# Designing a minibinder for the TBC1D9 GRAM domain

The surface this binder covers is made mostly of β-strands, with nonpolar side chains lying between exposed strand edges and a short helix alongside. It belongs to the GRAM domain of human TBC1 domain family member 9. The binder, a 94-residue miniprotein, meets it with strands, helices and loops.

Target sequence: ERYRALFRLPKDEKLDGHTDCTLWTPFNKMHILGQMFVSTNYICFTSKEENLCSLIIPLREVTIVEKAD

Starting binder sequence: LSPEEEARLDREAERELLALIPEVRRLFRAAARPEPISTIQIYKERGRYYFLFNLPPSVARKRPGIEEFAIEFKTARVALQALRLIYNYFKRLQ

Structure prediction before any mutation:
């Protein structure tokens, strides 16, 4: 599938879902439109504009999910 | 959908989102791991929802300067969808 090729993920990785979103970088104050994808083991982001931005975050490396004030 | 129904669905989604956060946190505690590890802080600002990620430098090496970034979601419904996907991962670890 295009998802696995786009992020060079292992061939047994299965996409669970995706959603439109915007990436914000606080230091540079950049706003990048794109999509967040969540698969079996990864959170991935890719920009709507080709080759502008992509990120891969292994879910095993996420340790804290909390509400911030 | 009408504006009223959209607002109602968003209020319902916000309640579910807030209720789901502690469930994800509980499942995370069961999966002890070596540090350092990315964290996600969830907050609301001006009607939009943000997942603030802090990445350790070793993980952020491919994109220097983005050790901290936020993913903005337009509505509670979209944010809830995103958190549910993360929740499913942690639930599978049980």
């Amino acid at each position: 599938e295009r998802y696995r090729a786009l992020f060079r993920l292992p061939k047994d990785e299965k996409l669970d879902g995706h959603t439109d979103c915007t990436l914000w970088t606080p230091f540079n104050k950049m706003h990048i439109l794109g999509q967040m994808f969540v698969s079996t083991n990864y959170i991935c982001f890719t920009s709507k504009e080709e080759n502008l931005c992509s990120l891969i975050i292994p879910l095993r490396e996420v340790t804290i999910v909390e509400k911030a004030d | 959908l009408s504006p009223e129904e959209e607002a109602r669905l968003d209020r319902e989604a916000e309640r579910e989102l807030l209720a789901l956060i502690p469930e994800v946190r509980r499942l995370f505690r069961a999966a002890a791991r070596p540090e350092p590890i990315s964290t996600i802080q969830i907050y609301k600002e001006r009607g939009r929802y943000y997942f603030l990620f802090n990445l350790p430098p070793s993980v952020a090496r491919k994109r220097p300067g983005i050790e901290e970034f936020a993913i903005e979601f337009k509505t509670a419904r979209v944010a809830l969808q995103a958190l549910r996907l993360i929740y499913n991962y942690f639930k599978r670890l049980q």

All structures here, and all verdicts on whether binding strengthens, weakens or holds, are computed rather than measured. Each candidate makes one or more replacements in the running best, initially the starting binder, and is compared with it.

## 1. What does I66L+F73N do?

The binder's loop residue Ile66 rests on target Leu55, and Phe73, in its third strand, covers target Thr19, Cys21 and Met36. The predicted effect is negative, so the starting binder remains the running best. No reliable bound arrangement emerges. Trading an aromatic ring for a small amide plausibly costs nonpolar packing, though either replacement could be responsible.

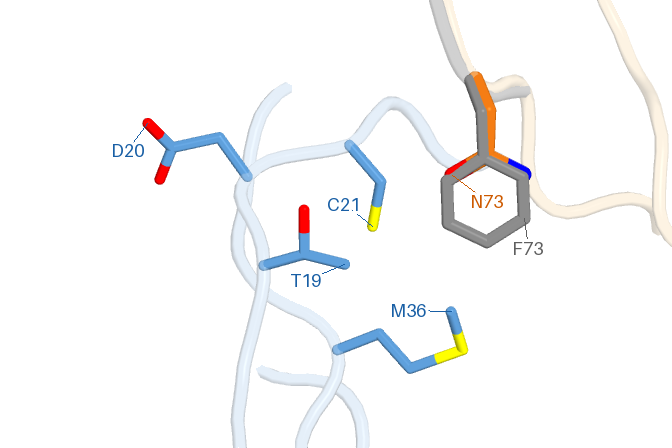
F73N beside target Thr19, Cys21 and Met36, with the old side chain gray, the new one orange and target residues blue. The close-ups each come from a single predicted structure, whose polar contacts are dashed; some don't hold up in repeat predictions, and the text doesn't count them.

## 2. How does I71M affect binding?

Ile71, in the binder's third strand, touches target Cys21 and Leu23. Predicted affinity rises, and this candidate becomes the running best. Met71 keeps target Cys21 and exchanges Leu23 for Met36, while binder Gln81 gains a hydrogen bond to the backbone of target His18. A few other contacts lapse, but the flexible, unbranched side chain may fit this sulfur-containing patch more comfortably.

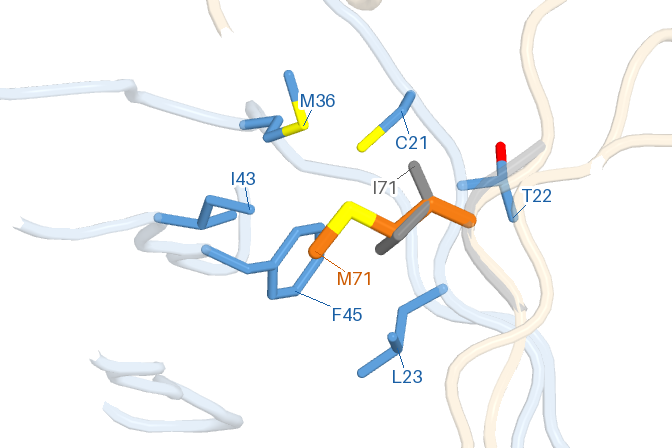
I71M among target Cys21, Leu23, Met36, Ile43 and Phe45.

## 3. What happens with I42K?

In the binder's first strand, Ile42 forms backbone hydrogen bonds with target Glu66 and Ala68. Computed binding goes down sharply, and the replacement is dropped. The binder shifts: Lys42 touches target Ala68 without those bonds, and the first helix loses contacts with target Lys67. A charged side chain here probably disturbs the strand pairing.

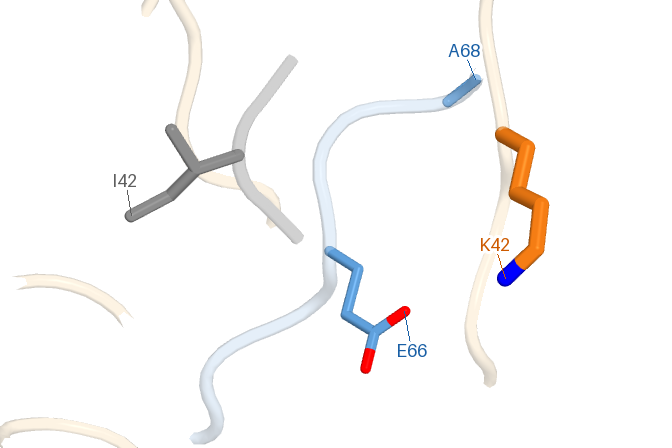
I42K near target Glu66 and Ala68, with the old binder laid onto the new pose.

## 4. What does I21Y change?

Ile21, on the binder's first helix, lies against target Glu66 and Lys67. This candidate is predicted to bind worse and is set aside. Tyr21 hydrogen-bonds to the target backbone from Val65 to Lys67, but binder Ile40 loses its backbone pairing with target Ile64 and its contact with Val65. Accommodating the ring may come at the expense of the first strand.

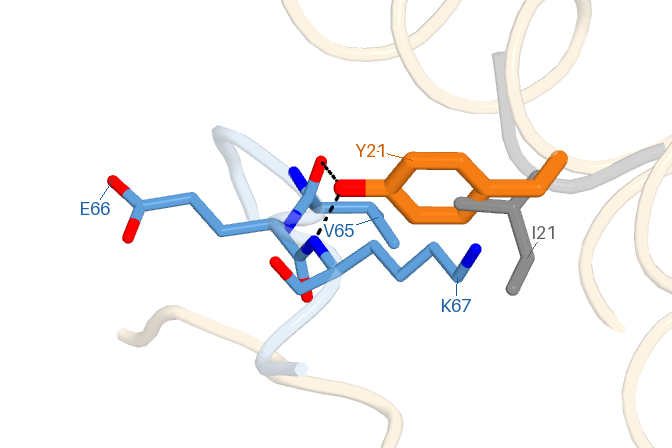
I21Y alongside target Val65, Glu66 and Lys67.

## 5. How does F28R fare?

Further along that helix, binder Phe28 spans target Val62 through Val65. Predicted affinity is about the same, so the running best stands. Arg28 touches target Thr63 and hydrogen-bonds to the backbone of Arg60 and Val62. These polar links may compensate for the lost packing.

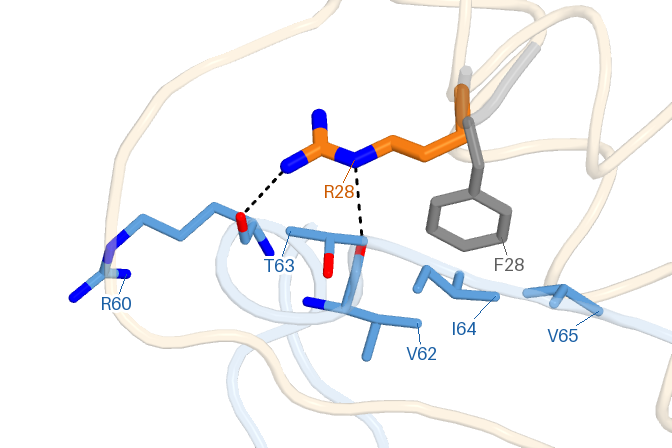
F28R with target Arg60 and Val62 through Val65.

## 6. What follows from Q41W+R92Y?

The binder's first-strand Gln41 hydrogen-bonds to target Glu66. Its third-helix Arg92 forms a salt bridge with target Asp16 and bonds to the backbone of Thr40. The predicted effect is strongly negative, and neither replacement is kept. The complex cannot be modelled with confidence. Tyrosine cannot form the salt bridge and tryptophan may crowd the strand, but their contributions cannot be separated.

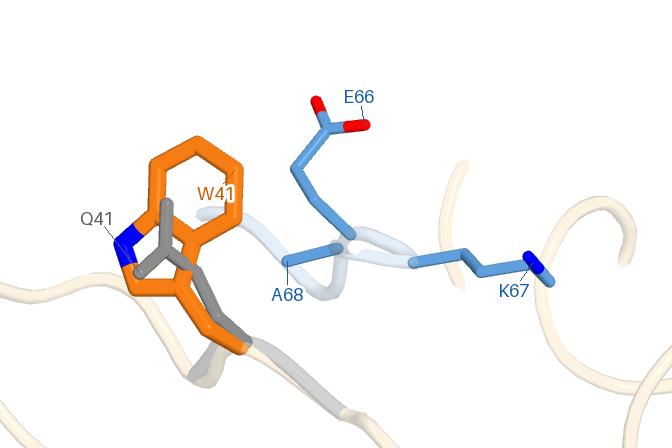
Q41W next to target Glu66, Lys67 and Ala68.

## 7. What is the effect of R63F?

Arg63, in a binder loop, donates a hydrogen bond to the backbone of target Ile56. The replacement is predicted to diminish binding and is discarded. Phe63 settles against target Leu55, while binder Gln41 loses its bond to target Glu66. The new nonpolar contact apparently does not repay the lost hydrogen bonds.

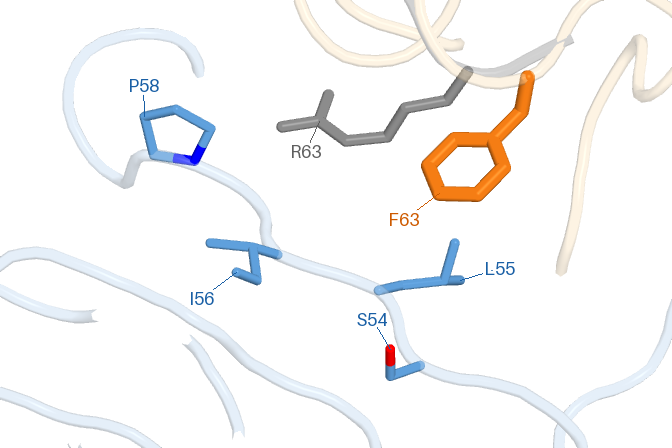
R63F near target Ser54, Leu55, Ile56 and Pro58.

## 8. How does I42E compare?

This candidate returns to binder Ile42, whose backbone pairs with target Glu66 and Ala68. Predicted affinity falls steeply, so isoleucine stays. No dependable placement of the binder is found. Repulsion from target Glu66 could contribute, but lysine also fares badly, which points instead to a need for a nonpolar, strand-favoring residue.

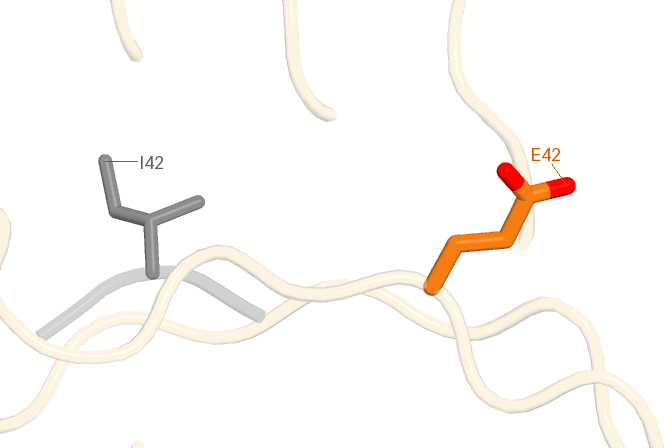
I42E, with the old binder laid onto the new pose and no target residue close enough to draw.

## 9. What does T39L bring?

Thr39, in the binder's first strand, touches target Ile64. Computed binding goes down, and threonine is retained. Leu39 still meets target Ile64, and nearby contacts are both gained and lost, so the contacts offer no clear explanation. Threonine's β-branched shape may simply suit a strand better.

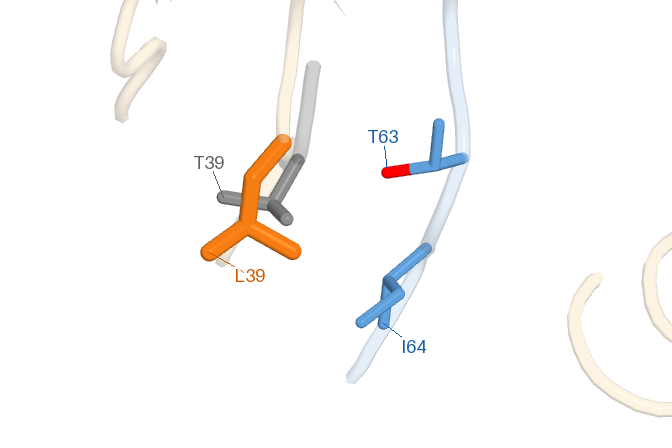
T39L beside target Thr63 and Ile64.

## 10. Where does I21H+Y50M lead?

Binder Ile21 contacts target Glu66 and Lys67, whereas second-strand Tyr50 has no consistent partner in the running best. The predicted effect is neutral, and the pair is not adopted. His21 keeps target Lys67, and Met50 makes no lasting contact. Binder Arg25 gains a salt bridge to target Glu66 as binder Arg92 loses its bridge to target Asp16, possibly an even trade.

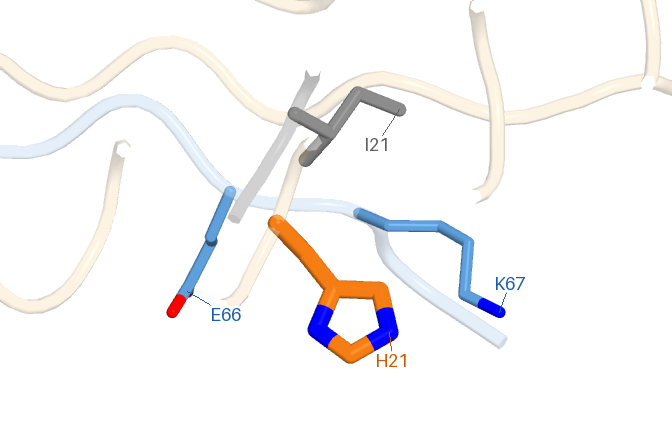
I21H with target Glu66 and Lys67.

## 11. What comes of Q41N?

This replacement shortens binder Gln41, the first-strand amide that bonds to target Glu66. Computed binding holds roughly steady, leaving the running best in place. Asn41 leans on target Lys67 instead, suggesting that the original side-chain hydrogen bond is dispensable.

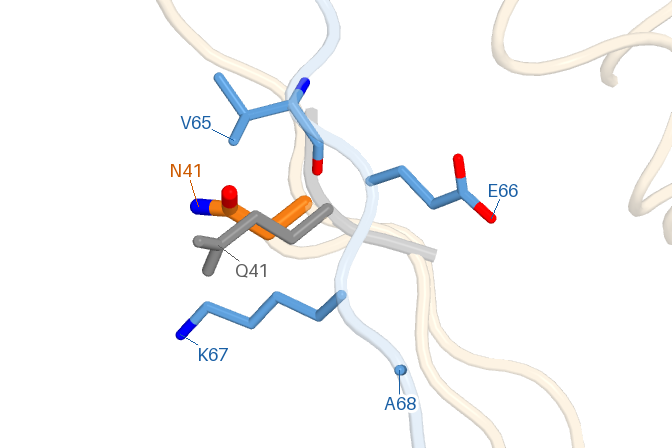
Q41N alongside target Val65 through Ala68.

## 12. How does I37Q+I40T turn out?

The binder's loop residue Ile37 touches target Thr63. Its first-strand Ile40 sits against target Val62 and Val65 and pairs with the backbone of Ile64 and Glu66. The candidate is predicted to bind worse and goes no further. Gln37 moves to target Glu61, and Thr40 pairs with target Thr63 and Val65, a slip of one residue. Losing a nonpolar anchor may let the strand slide, although neither replacement is tested alone.

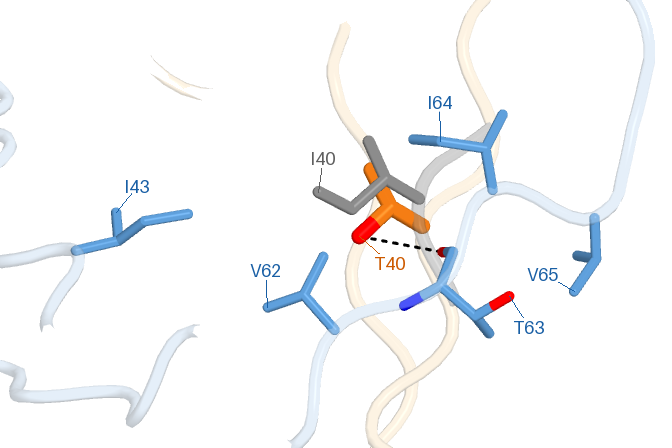
I40T among target Ile43 and Val62 through Val65.

## 13. What happens with I21R+R33Y?

Binder Ile21 lies on target Glu66 and Lys67, and the binder's loop residue Arg33 touches target Arg60 and bonds to its backbone. Predicted affinity hardly moves, so the running best is unchanged. Arg21 only grazes target Val65, and Tyr33 finds no regular partner. New contacts from binder Leu20 and Glu23 may make up the difference.

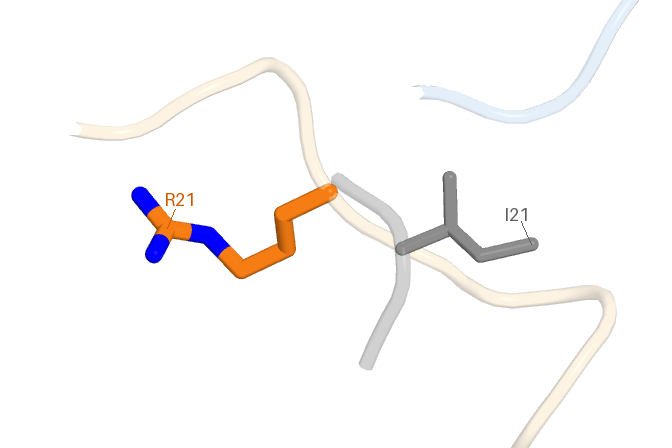
I21R, with the old binder superimposed on the new pose and no target residue near enough to show.

## 14. What does Q41P+Y89F do?

Binder Gln41 bonds to target Glu66, while Tyr89, on the binder's third helix, rests on target Leu59. Together the replacements are predicted to diminish binding greatly, and both are dropped. The binder changes position, with Pro41 against target Val65 and Glu66, and Phe89 against target Thr40 and Leu59. Proline lacks a backbone NH and tends to distort strands, making it the likelier, though unproven, cause.

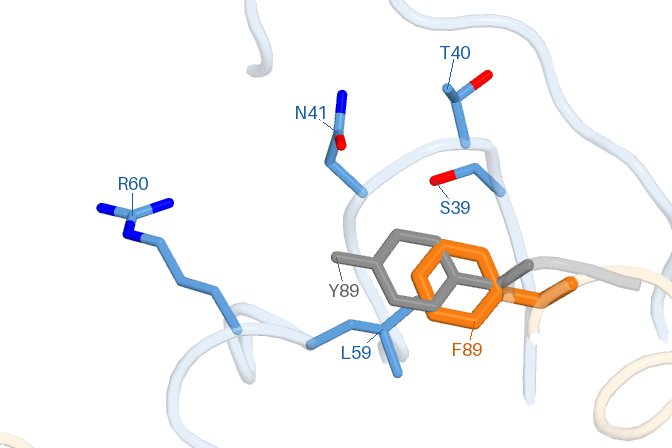
Y89F near target Thr40, Asn41, Leu59 and Arg60.

## 15. How does S38V+R63N+A82G fare?

The binder's first-strand Ser38 pairs with the backbone of target Glu61 and Thr63. Its Arg63 bonds to the backbone of target Ile56, and its third-helix Ala82 brushes target Thr19 and Met36. The predicted effect is positive, and all three replacements enter the running best.

Val38 preserves the pairing and adds packing against target Ile57, Glu61 and Val62. Asn63 keeps its backbone partner and also touches target Leu55, while Gly82 remains marginal. Extra packing with the hydrogen bonds intact is a plausible reason, but the credit belongs to the set.

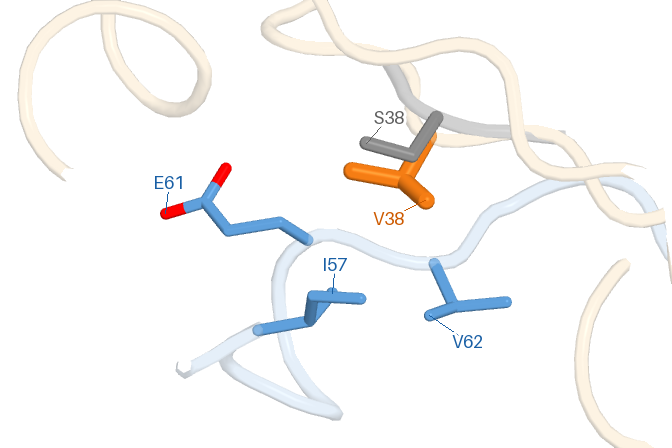
S38V with target Ile57, Glu61 and Val62.

## 16. What follows from Y50E+F73M+I86Y?

Binder Tyr50 now touches target Trp24, and binder Phe73 covers target Thr19, Cys21 and Met36. Ile86, on the binder's third helix, meets target Met36 and Ile43. This candidate is predicted to bind far worse and is rejected. Its placement is too uncertain to assign contacts. Removing two rings while adding a bulky one elsewhere may spoil the nonpolar fit.

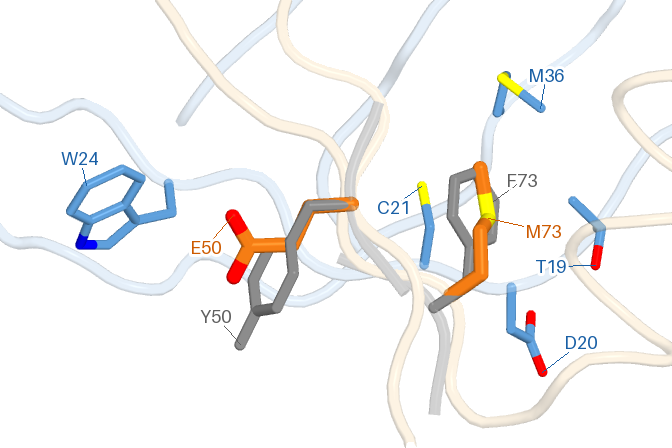
Y50E+F73M near target Thr19, Cys21, Trp24 and Met36.

## 17. What is the effect of T39Y+I40F+R92H?

Binder Thr39 touches target Ile64, and binder Ile40 pairs with that target strand while contacting its Val62 and Val65. Binder Arg92 bridges to target Asp16 and bonds to the backbone of Ser39 and Thr40. Computed binding goes down by a wide margin, and the running best stands. No trustworthy complex results. Crowding at the paired strand and loss of the salt bridge are both possible causes.

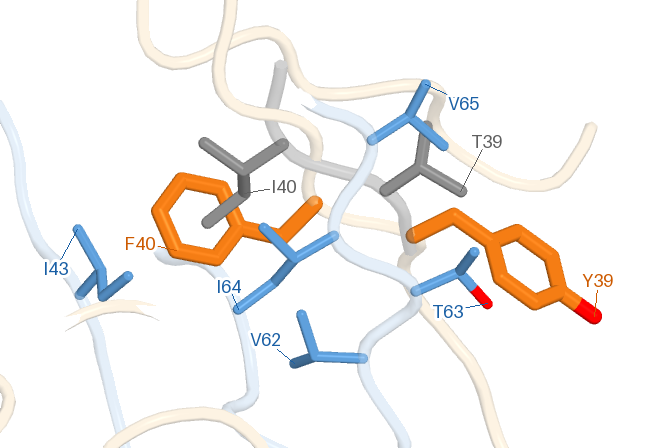
T39Y+I40F beside target Ile43 and Val62 through Val65.

## 18. What does F28V+P36G change?

In the running best, Phe28 touches target Val62 and Val65, and the binder's loop residue Pro36 rests on target Glu61. The pair is predicted to boost binding and is carried forward. Val28 contacts the whole target stretch from Val62 to Val65, while Gly36 just skims target Thr63. Binder Tyr89 and Phe90 gain contacts with target Asn41 and Val62, respectively. A smaller side chain, a freer loop or both may let the binder settle closer.

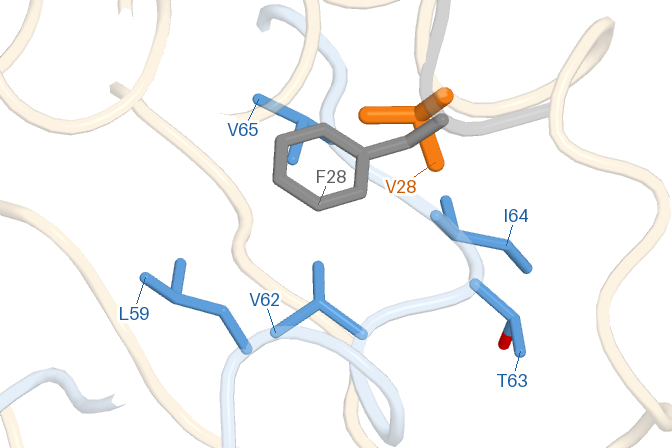
F28V with target Leu59 and Val62 through Val65.

## 19. How does R15E+V28L compare?

On the binder's first helix, Arg15 has no persistent target contact, and Val28 spans target Val62 through Val65. The candidate is predicted to bind about equally well and is not adopted. Glu15 also lacks a partner, and Leu28 covers the same stretch, which suggests that either aliphatic side chain fits.

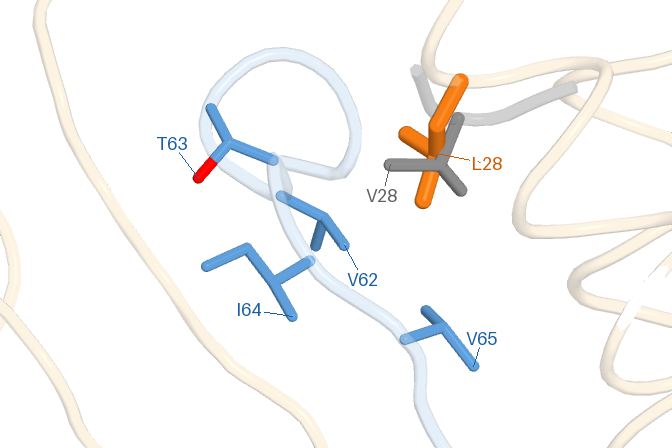
V28L alongside target Val62, Thr63, Ile64 and Val65.

## Which design is best overall?

Candidate 18, carrying F28V+P36G+S38V+R63N+I71M+A82G, is predicted to bind far better than the starting binder, and its interface is modelled with confidence.

Final binder sequence: LSPEEEARLDREAERELLALIPEVRRLVRAAARPEGIVTIQIYKERGRYYFLFNLPPSVARKNPGIEEFAMEFKTARVALQGLRLIYNYFKRLQ

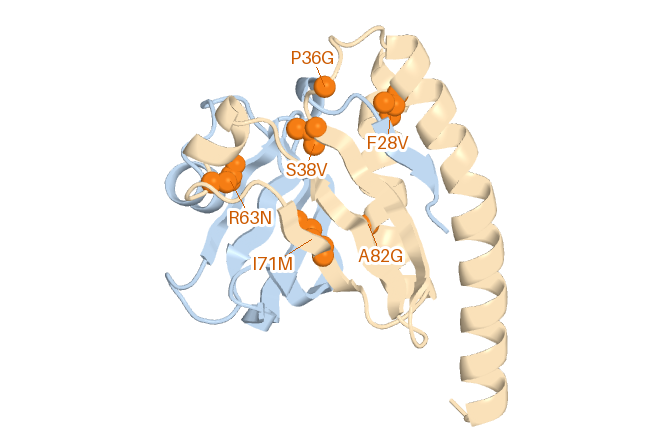
The whole final complex, with the target pale blue, the binder pale orange and side chains that differ from the start as orange spheres.

## What does this target want from a binder?

The predictions favor backbone pairing along two target edges. Binder positions 38, 40 and 42 pair with the target between Glu61 and Ala68, and nonpolar, β-branched residues appear to suit them. Binder Ala70 and Glu72 pair with target Trp24 and Thr22.

Between these edges, the predictions favor well-fitted nonpolar side chains. Binder Met71 and Phe73 cover target Cys21 and Met36, with I71M the only gain traced to a single replacement. Binder Phe53, Phe69 and Ile86 together cover target Leu23, Ile43, Leu55 and Ile57.

Around the rim, the favored design has a hydrogen-bond donor at binder position 63 for the backbone of target Ile56, arginine at binder position 92 facing target Asp16, and an aliphatic residue at binder position 28. There is some latitude: candidates with arginine at 28, histidine or arginine at 21, or asparagine at 41 keep their predicted affinity.

The predictions argue against either charge at binder position 42, and against leucine at 39, tyrosine at 21 and phenylalanine at 63. With less certainty, because these replacements come in combinations, they also discourage threonine or phenylalanine at 40, proline or tryptophan at 41, and giving up Phe73 or Arg92. Above all, they favor adding side-chain packing while leaving the strand pairing intact.